# Mutating a minibinder against a Rubrobacter MIP18 family-like protein

The target is a MIP18 family-like domain-containing protein from Rubrobacter.

Target sequence: MPGAEEVRDALREVLDPEYPISLVDLGLIRGVEVDGGVARIKLTYTCMGCPAMDMIQDDIRERLLRMEGIEEVDIEVVWDSWSRRDITPLGRKKLREVGVV

Starting binder: DLIREALRAPPVPFVESEAEVDAFRRRYERVIDAMLRAVGGDPRLRRKALLYGRYAAAAAELQGDPSMPGFARDLQRRAKRLLRFFLIEKSR

In silico complex, binder last:
């Protein structure tokens, strides 16, 4: 039975469609819980009405449903404030290495 | 080198006519076509080209809306970021 940490680690393999870093490193994953085979993800976006919203959600579900013990993925979109300060130190390092700023 | 030209172009300001919106739409459609020809079977590059198309189409719809001029500029900026990442990843 995977827990919240294992689910979060799996999400480090899911890249943002726009930025070449993971959803975790971009700071979009605002909560992870696992309860009885249901992975509950709180997800934010960098802007309202983002055209990539369906791609991100599909990628999350595809990755997590491959995990043994995960039978359902529940994604709650939260409208917390996102800013570039939410990018992890590793994410910022990766973006600098490709010449983005 | 249509992709590089699109990356360097300034944002298109608010336009008041359907003809100007259509010209903007035709321009980004040529860029999408150039991106798709350059994908070479790479699924991540293909997704960037399709996402560029989504951002550019949304920007075109907002170009004719006088109540939302800043959103069109923001969507164009995001589309250009996709062009930049496309070129970077293609060069690898």
């Amino acid at each position: 039975m995977p827990g919240a940490e294992e689910v979060r680690d799996a999400l480090r393999e899911v890249l943002d469609p726009e930025y070449p870093i993971s959803l975790v490193d971009l700071g979009l994953i605002r909560g992870v819980e696992v309860d009885g085979g249901v992975a509950r993800i709180k997800l934010t976006y960098t802007c309202m009405g983002c055209p990539a919203m369906d791609m991100i959600q599909d990628d999350i579900r595809e990755r997590l449903l491959r995990m043994e013990g995960i039978e359902e993925v529940d994604i709650e979109v939260v409208w917390d404030s996102w800013s570039r300060r939410d990018i992890t130190p590793l994410g910022r390092k990766k973006l600098r290495e490709v010449g983005v700023v | 080198d249509l992709i590089r030209e699109a990356l360097r172009a300034p944002p298109v300001p608010f336009v008041e006519s359907e003809a100007e919106v259509d010209a903007f739409r035709r321009r980004y459609e040529r860029v999408i076509d150039a991106m798709l020809r350059a994908v070479g079977g790479d699924p991540r590059l293909r997704r960037k080209a399709l996402l560029y198309g989504r951002y550019a189409a949304a920007a075109a719809e907002l170009q004719g809306d006088p109540s939302m001029p800043g959103f069109a500029r923001d969507l164009q900026r995001r589309a250009k970021r996709l062009l930049r990442f496309f070129l970077i990843e293609k060069s690898r």

Every structure and binding outcome here is a computed prediction, with no measurement behind it.

## The binder's helix 3 and helix 4 face

The first mutant is K48E+L51F+R92E. The binder's K48 hydrogen-bonds to the backbone of target P17, L51 sits against target P17, P51, A52 and M55, and R92 grazes target V98. This mutant is predicted to bind less strongly than the start, which remains the incumbent. It has no reliable pose; phenylalanine may crowd the site, and glutamate may repel target E18.

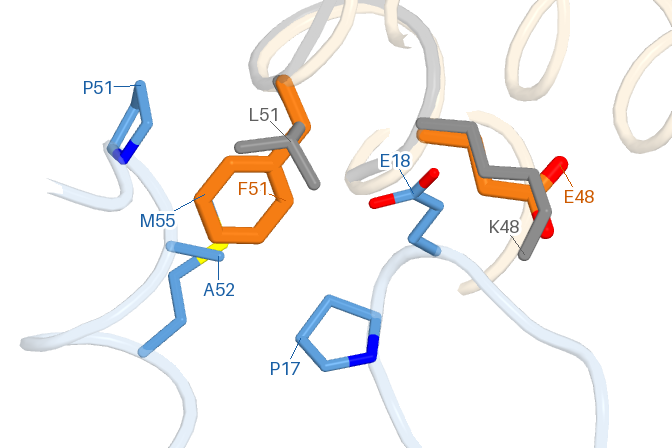
L51F and K48E laid onto the earlier pose near target P17, E18, P51 and M55, with old side chains gray, new ones orange and target residues blue. The close-ups each come from a single predicted structure, whose polar contacts are dashed; the discussion ignores those that don't recur across predictions.

R47K+L51I+R81K+L82R alters L51 again, along with R47 (on target M55, salt-bridged to D59), R81 (bonded to target E18 and Y19) and L82 (against E18). Predicted affinity falls. The model cannot place it confidently, so keeping charge or hydrophobicity may not be enough when shape changes, though L82R is hardly conservative.

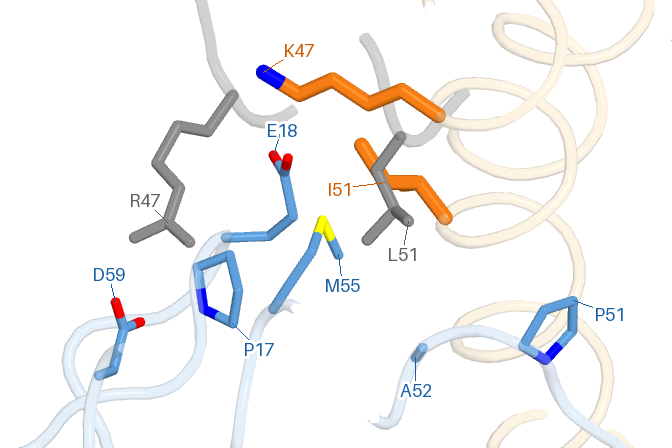
L51I and R47K near target P17, P51, M55 and D59.

R44A+R78F+R81M+L82Y changes R81 and L82, plus R44, which lies on target L15, and R78, which engages target E18, T46 and C47. By the model's reckoning, it is a weaker binder. The pose is uncertain, plausibly because E18 loses its positively charged partners.

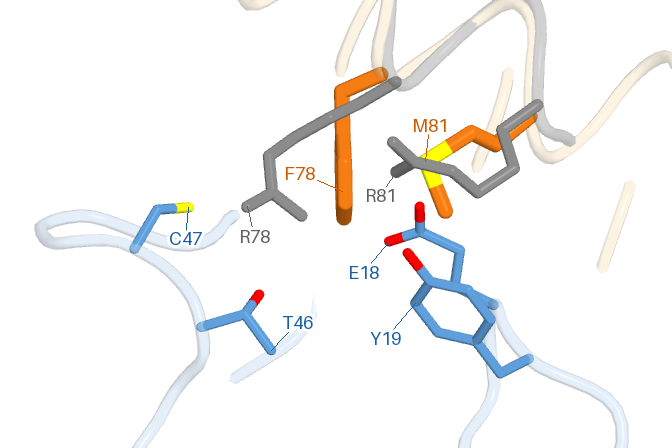
R78F and R81M laid onto the earlier pose near target E18, Y19, T46 and C47.

R47Q+R84S+E89L replaces the arginine paired with target D59 and residues that brush target V100 and P20, respectively. The prediction is a step down from the incumbent. No dependable pose emerges; neutral glutamine cannot make the salt bridge, which may contribute.

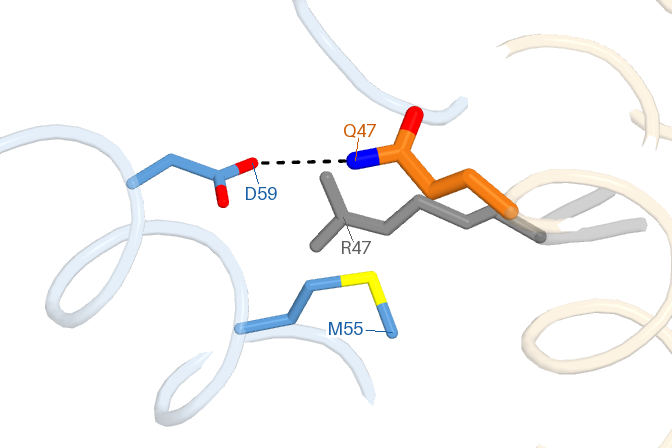
R47Q beside target M55 and D59.

## Around target P51, M55 and V100

In M68K+L75F+F85L, binder M68 and L75 start without steady contacts, while F85 rests on target E18, Y19, P20 and V100. The mutant is predicted to bind more strongly and becomes the incumbent. F75 now reaches target P51, L85 keeps E18 and V100, and K68 stays unengaged. The binder's K48 loses its backbone bond, and R81 stops packing on E18. An aromatic ring against proline could explain the gain, but no mutation is isolated.

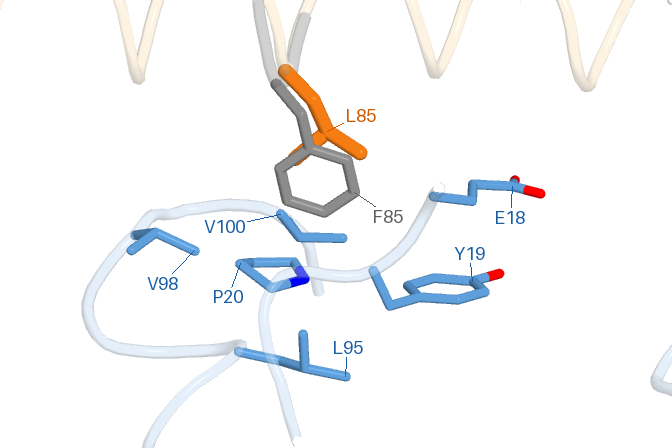
F85L among target E18, Y19, P20, V98 and V100.

Next is L50I+G64K+F71Y+L87E. Only L50 touches the target beforehand, lightly, at M55. Computed affinity rises, and these mutations carry forward. I50 settles onto M55 and Y71 grazes target M48, while K64 and E87 make no steady contact. Binder L51 and R54 stop packing on E18 and M55, respectively. Branched isoleucine may fit the methionine better, though the credit cannot be divided.

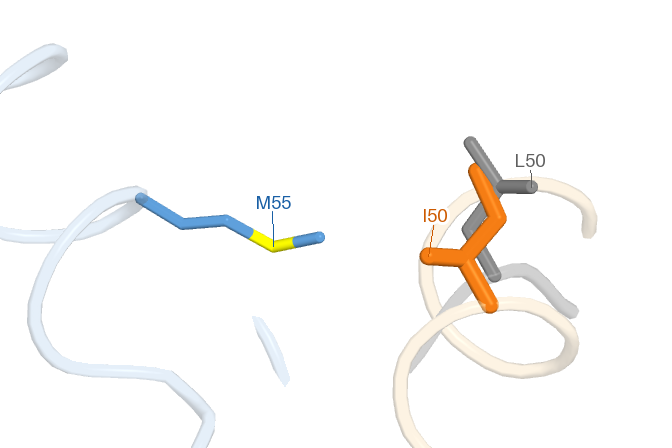
L50I beside target M55.

## The target's L15–P20 loop

R44W+F75L removes the binder's ring from target P51 and replaces R44, which now both lies on target L15 and bonds to the D16 backbone. The model rates it a far weaker binder than the incumbent. It finds no convincing pose, perhaps because rigid tryptophan cannot follow the loop as arginine does.

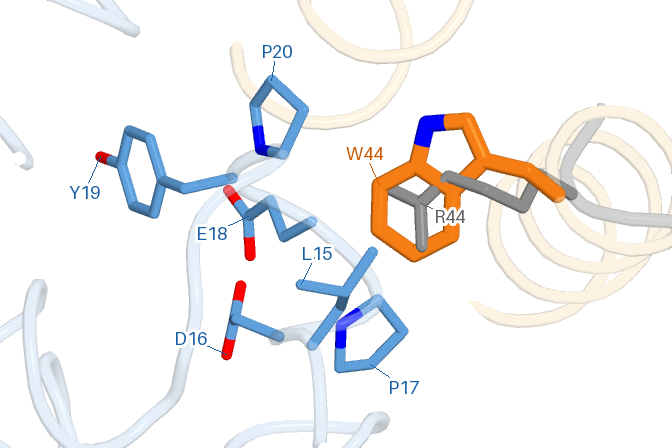
R44W beside the target loop from L15 to P20.

R44W+K48L+K64L+F75L repeats that pair and also changes binder K48, which skims target P17 and E18, and the unengaged K64. The prediction is a large regression. The pose is again unreliable, so the extra leucines offer no evident rescue.

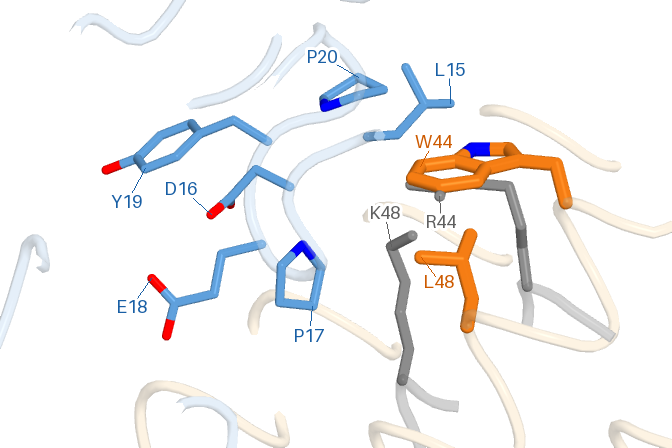
R44W and K48L beside the target loop from L15 to P20.

L82F alone enlarges a binder side chain resting on target E18. It is expected to bind less strongly. F82 touches both P17 and E18, and binder R78 gains a salt bridge to E18. However, R44 loses its D16 bond, R81 its Y19 bond and F75 its contact with P51. The ring seems to win local contact by displacing other parts of the interface.

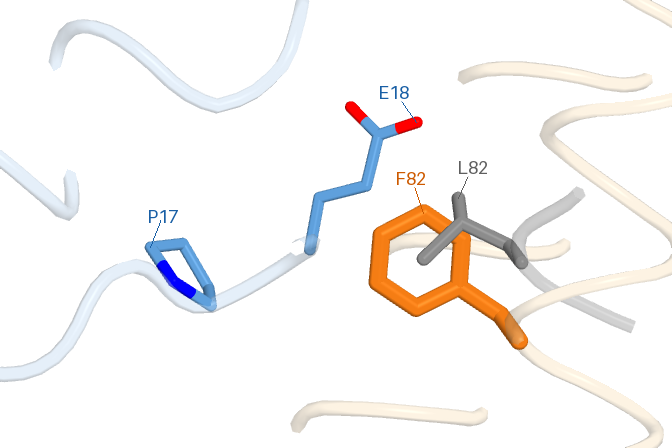
L82F against target P17 and E18.

R44M+F75M puts methionines in place of the binder's contacts with target L15, D16 and P51. Predicted affinity drops below the incumbent's. Neither methionine holds a steady contact, suggesting that a flexible hydrophobic chain is a poor substitute for arginine's hydrogen bonding or phenylalanine's flat face.

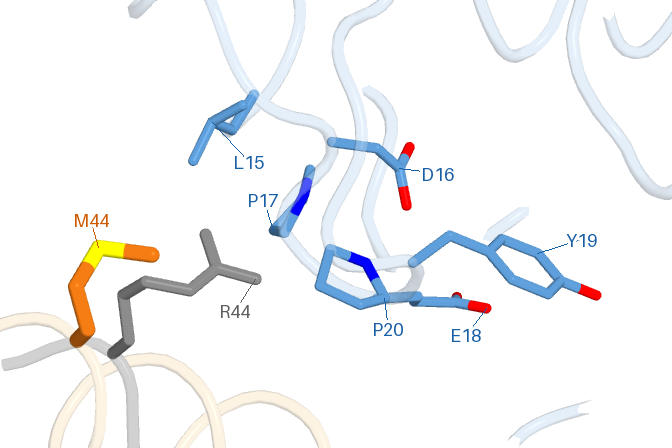
R44M near the target loop from L15 to P20.

## Polar contacts with target E18, D54 and D59

R47I+K48I+Y55N changes binder R47 (on target M55 and D59), K48 (skimming P17 and E18) and Y55, which bonds to E18 and packs on it and P51. In the model, this is a much weaker binder. Its placement is uncertain. Isoleucine cannot pair with D59, and asparagine is probably too short to do tyrosine's job.

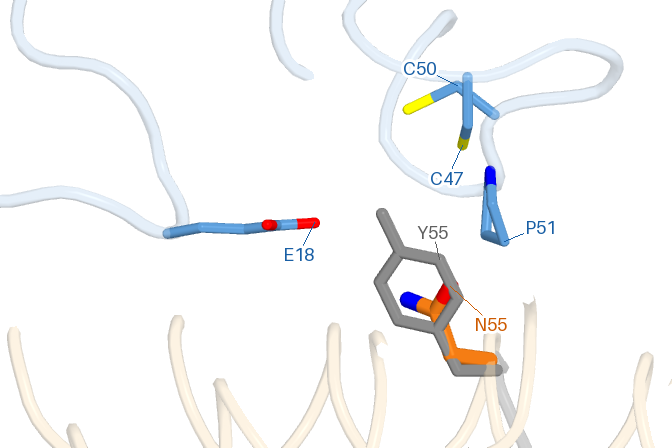
Y55N laid onto the earlier pose near target E18, C47, C50 and P51.

R54E+L82F+R92A alters binder R54, which packs on target P51, bonds to its backbone and salt-bridges to D54, together with L82 (on E18) and R92 (grazing V98). The computed result is a steep decline, with no trustworthy pose. L82F alone costs less, so placing glutamate opposite D54 is a reasonable suspect for the extra damage.

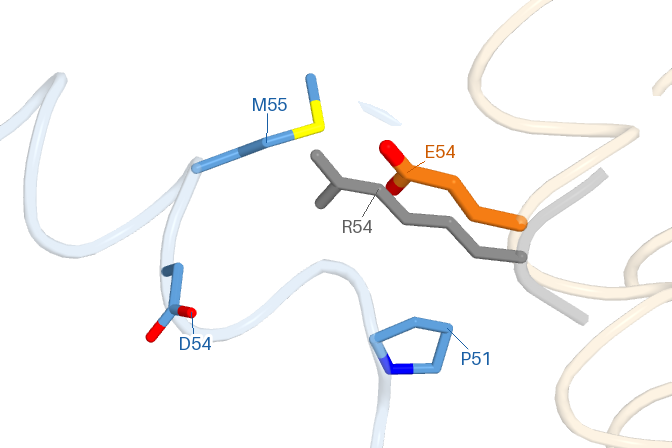
R54E near target P51, D54 and M55.

## The binder's scaffold and the E18 region

L7R+D42S changes binder positions in helix 1 and a loop, neither in steady contact with the target. It is predicted to bind more strongly and takes over as incumbent. The new residues remain unengaged, but K48 packs on target E18, R84 bonds to the target's G99 backbone, and R78 loses a bond to T46. Any effect looks indirect, perhaps through added positive charge facing an acidic target.

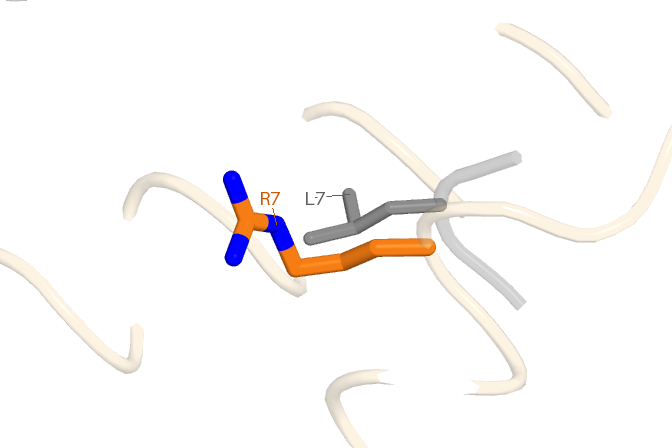
L7R, with no target residue close enough to draw.

K48H replaces the binder lysine now lying on target E18. Modelled affinity increases, and the mutation stays. H48 hydrogen-bonds to the backbone of P17 and E18, R44 gains a bond to the E18 backbone, and L51 shifts from P17 to E18. Compact histidine apparently presents its polar atoms to this loop better than flexible lysine.

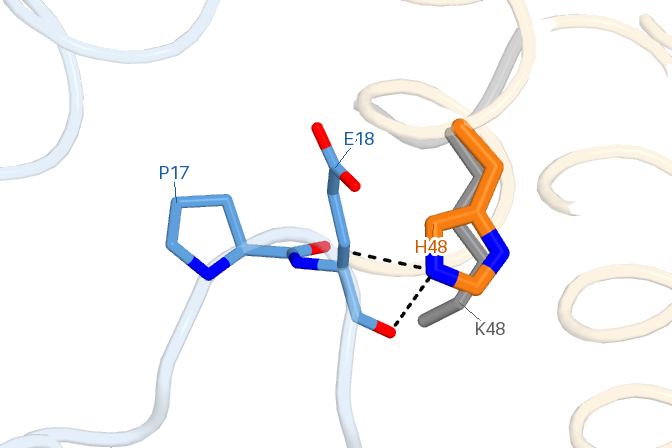
K48H beside target P17 and E18.

R47S+R81F+I88A replaces the binder arginines paired with target D59 and E18, and the isoleucine covering target V98 and V100. The model judges it far weaker than the incumbent. No confident pose results, consistent with losing charge pairing and hydrophobic cover together.

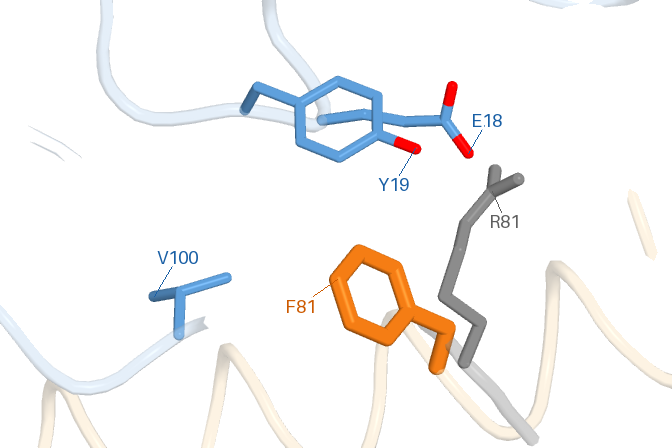
R81F near target E18, Y19 and V100.

A59I+A60L enlarges binder alanines in helix 3 that have no steady target contact. The prediction is an improvement, so both carry forward. Neither new residue engages the target. Contacts do not explain the gain, although firmer packing within the binder might.

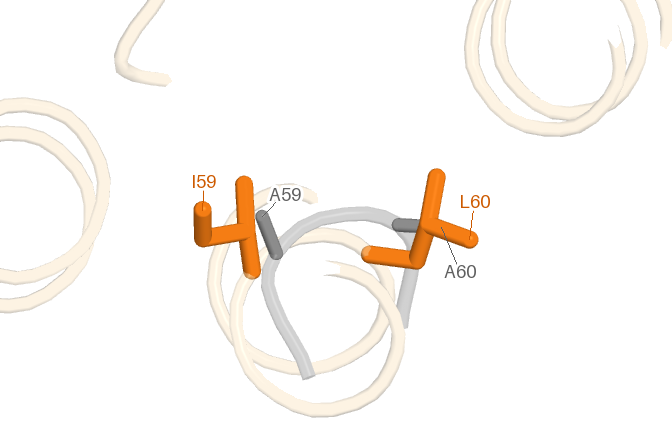
A59I and A60L, with no target residue close enough to draw.

## What this target wants from a binder

That last mutant is the best overall, with a confidently modelled interface and predicted binding far better than the start. It carries L7R+D42S+K48H+L50I+A59I+A60L+G64K+M68K+F71Y+L75F+F85L+L87E.

Final binder: DLIREARRAPPVPFVESEAEVDAFRRRYERVIDAMLRAVGGSPRLRRHAILYGRYAAAILELQKDPSKPGYARDFQRRAKRLLRLFEIEKSR

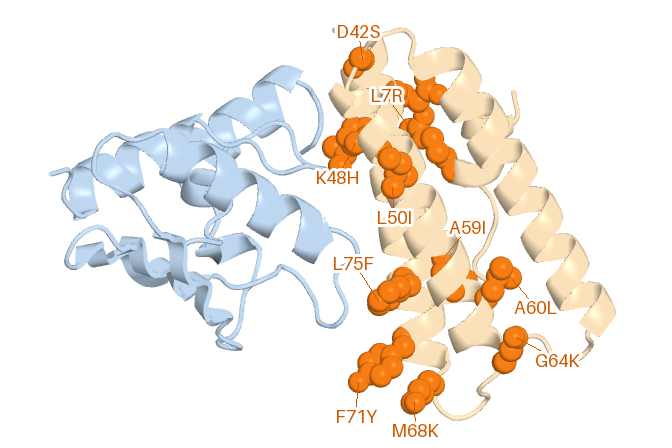
The final complex, with the target pale blue, the binder pale orange and side chains that differ from the start shown as orange spheres.

The predictions favor hydrogen-bonding side chains along the target's D16–Y19 stretch: binder R44 and H48 for the backbone, Y55 for E18 and R81 for Y19. They favor arginines at binder positions 47 and 54, opposite target D59 and D54, and at 84, beside the backbone of target G99 and V100.

For packing, they favor aliphatic residues: binder I50 and L51 on the patch around target M55, L82 on E18, and L85 and I88 toward V100. Keeping F75 also looks sensible, although its contact with target P51 is not steady in the final model.

The predictions argue against an aromatic ring at binder position 82, acidic residues facing the target's carboxylates, and replacing the arginines at 44, 47, 54 or 81. Only L82F and K48H are tested alone, so the other preferences are inferences from combined mutations and modelled contacts.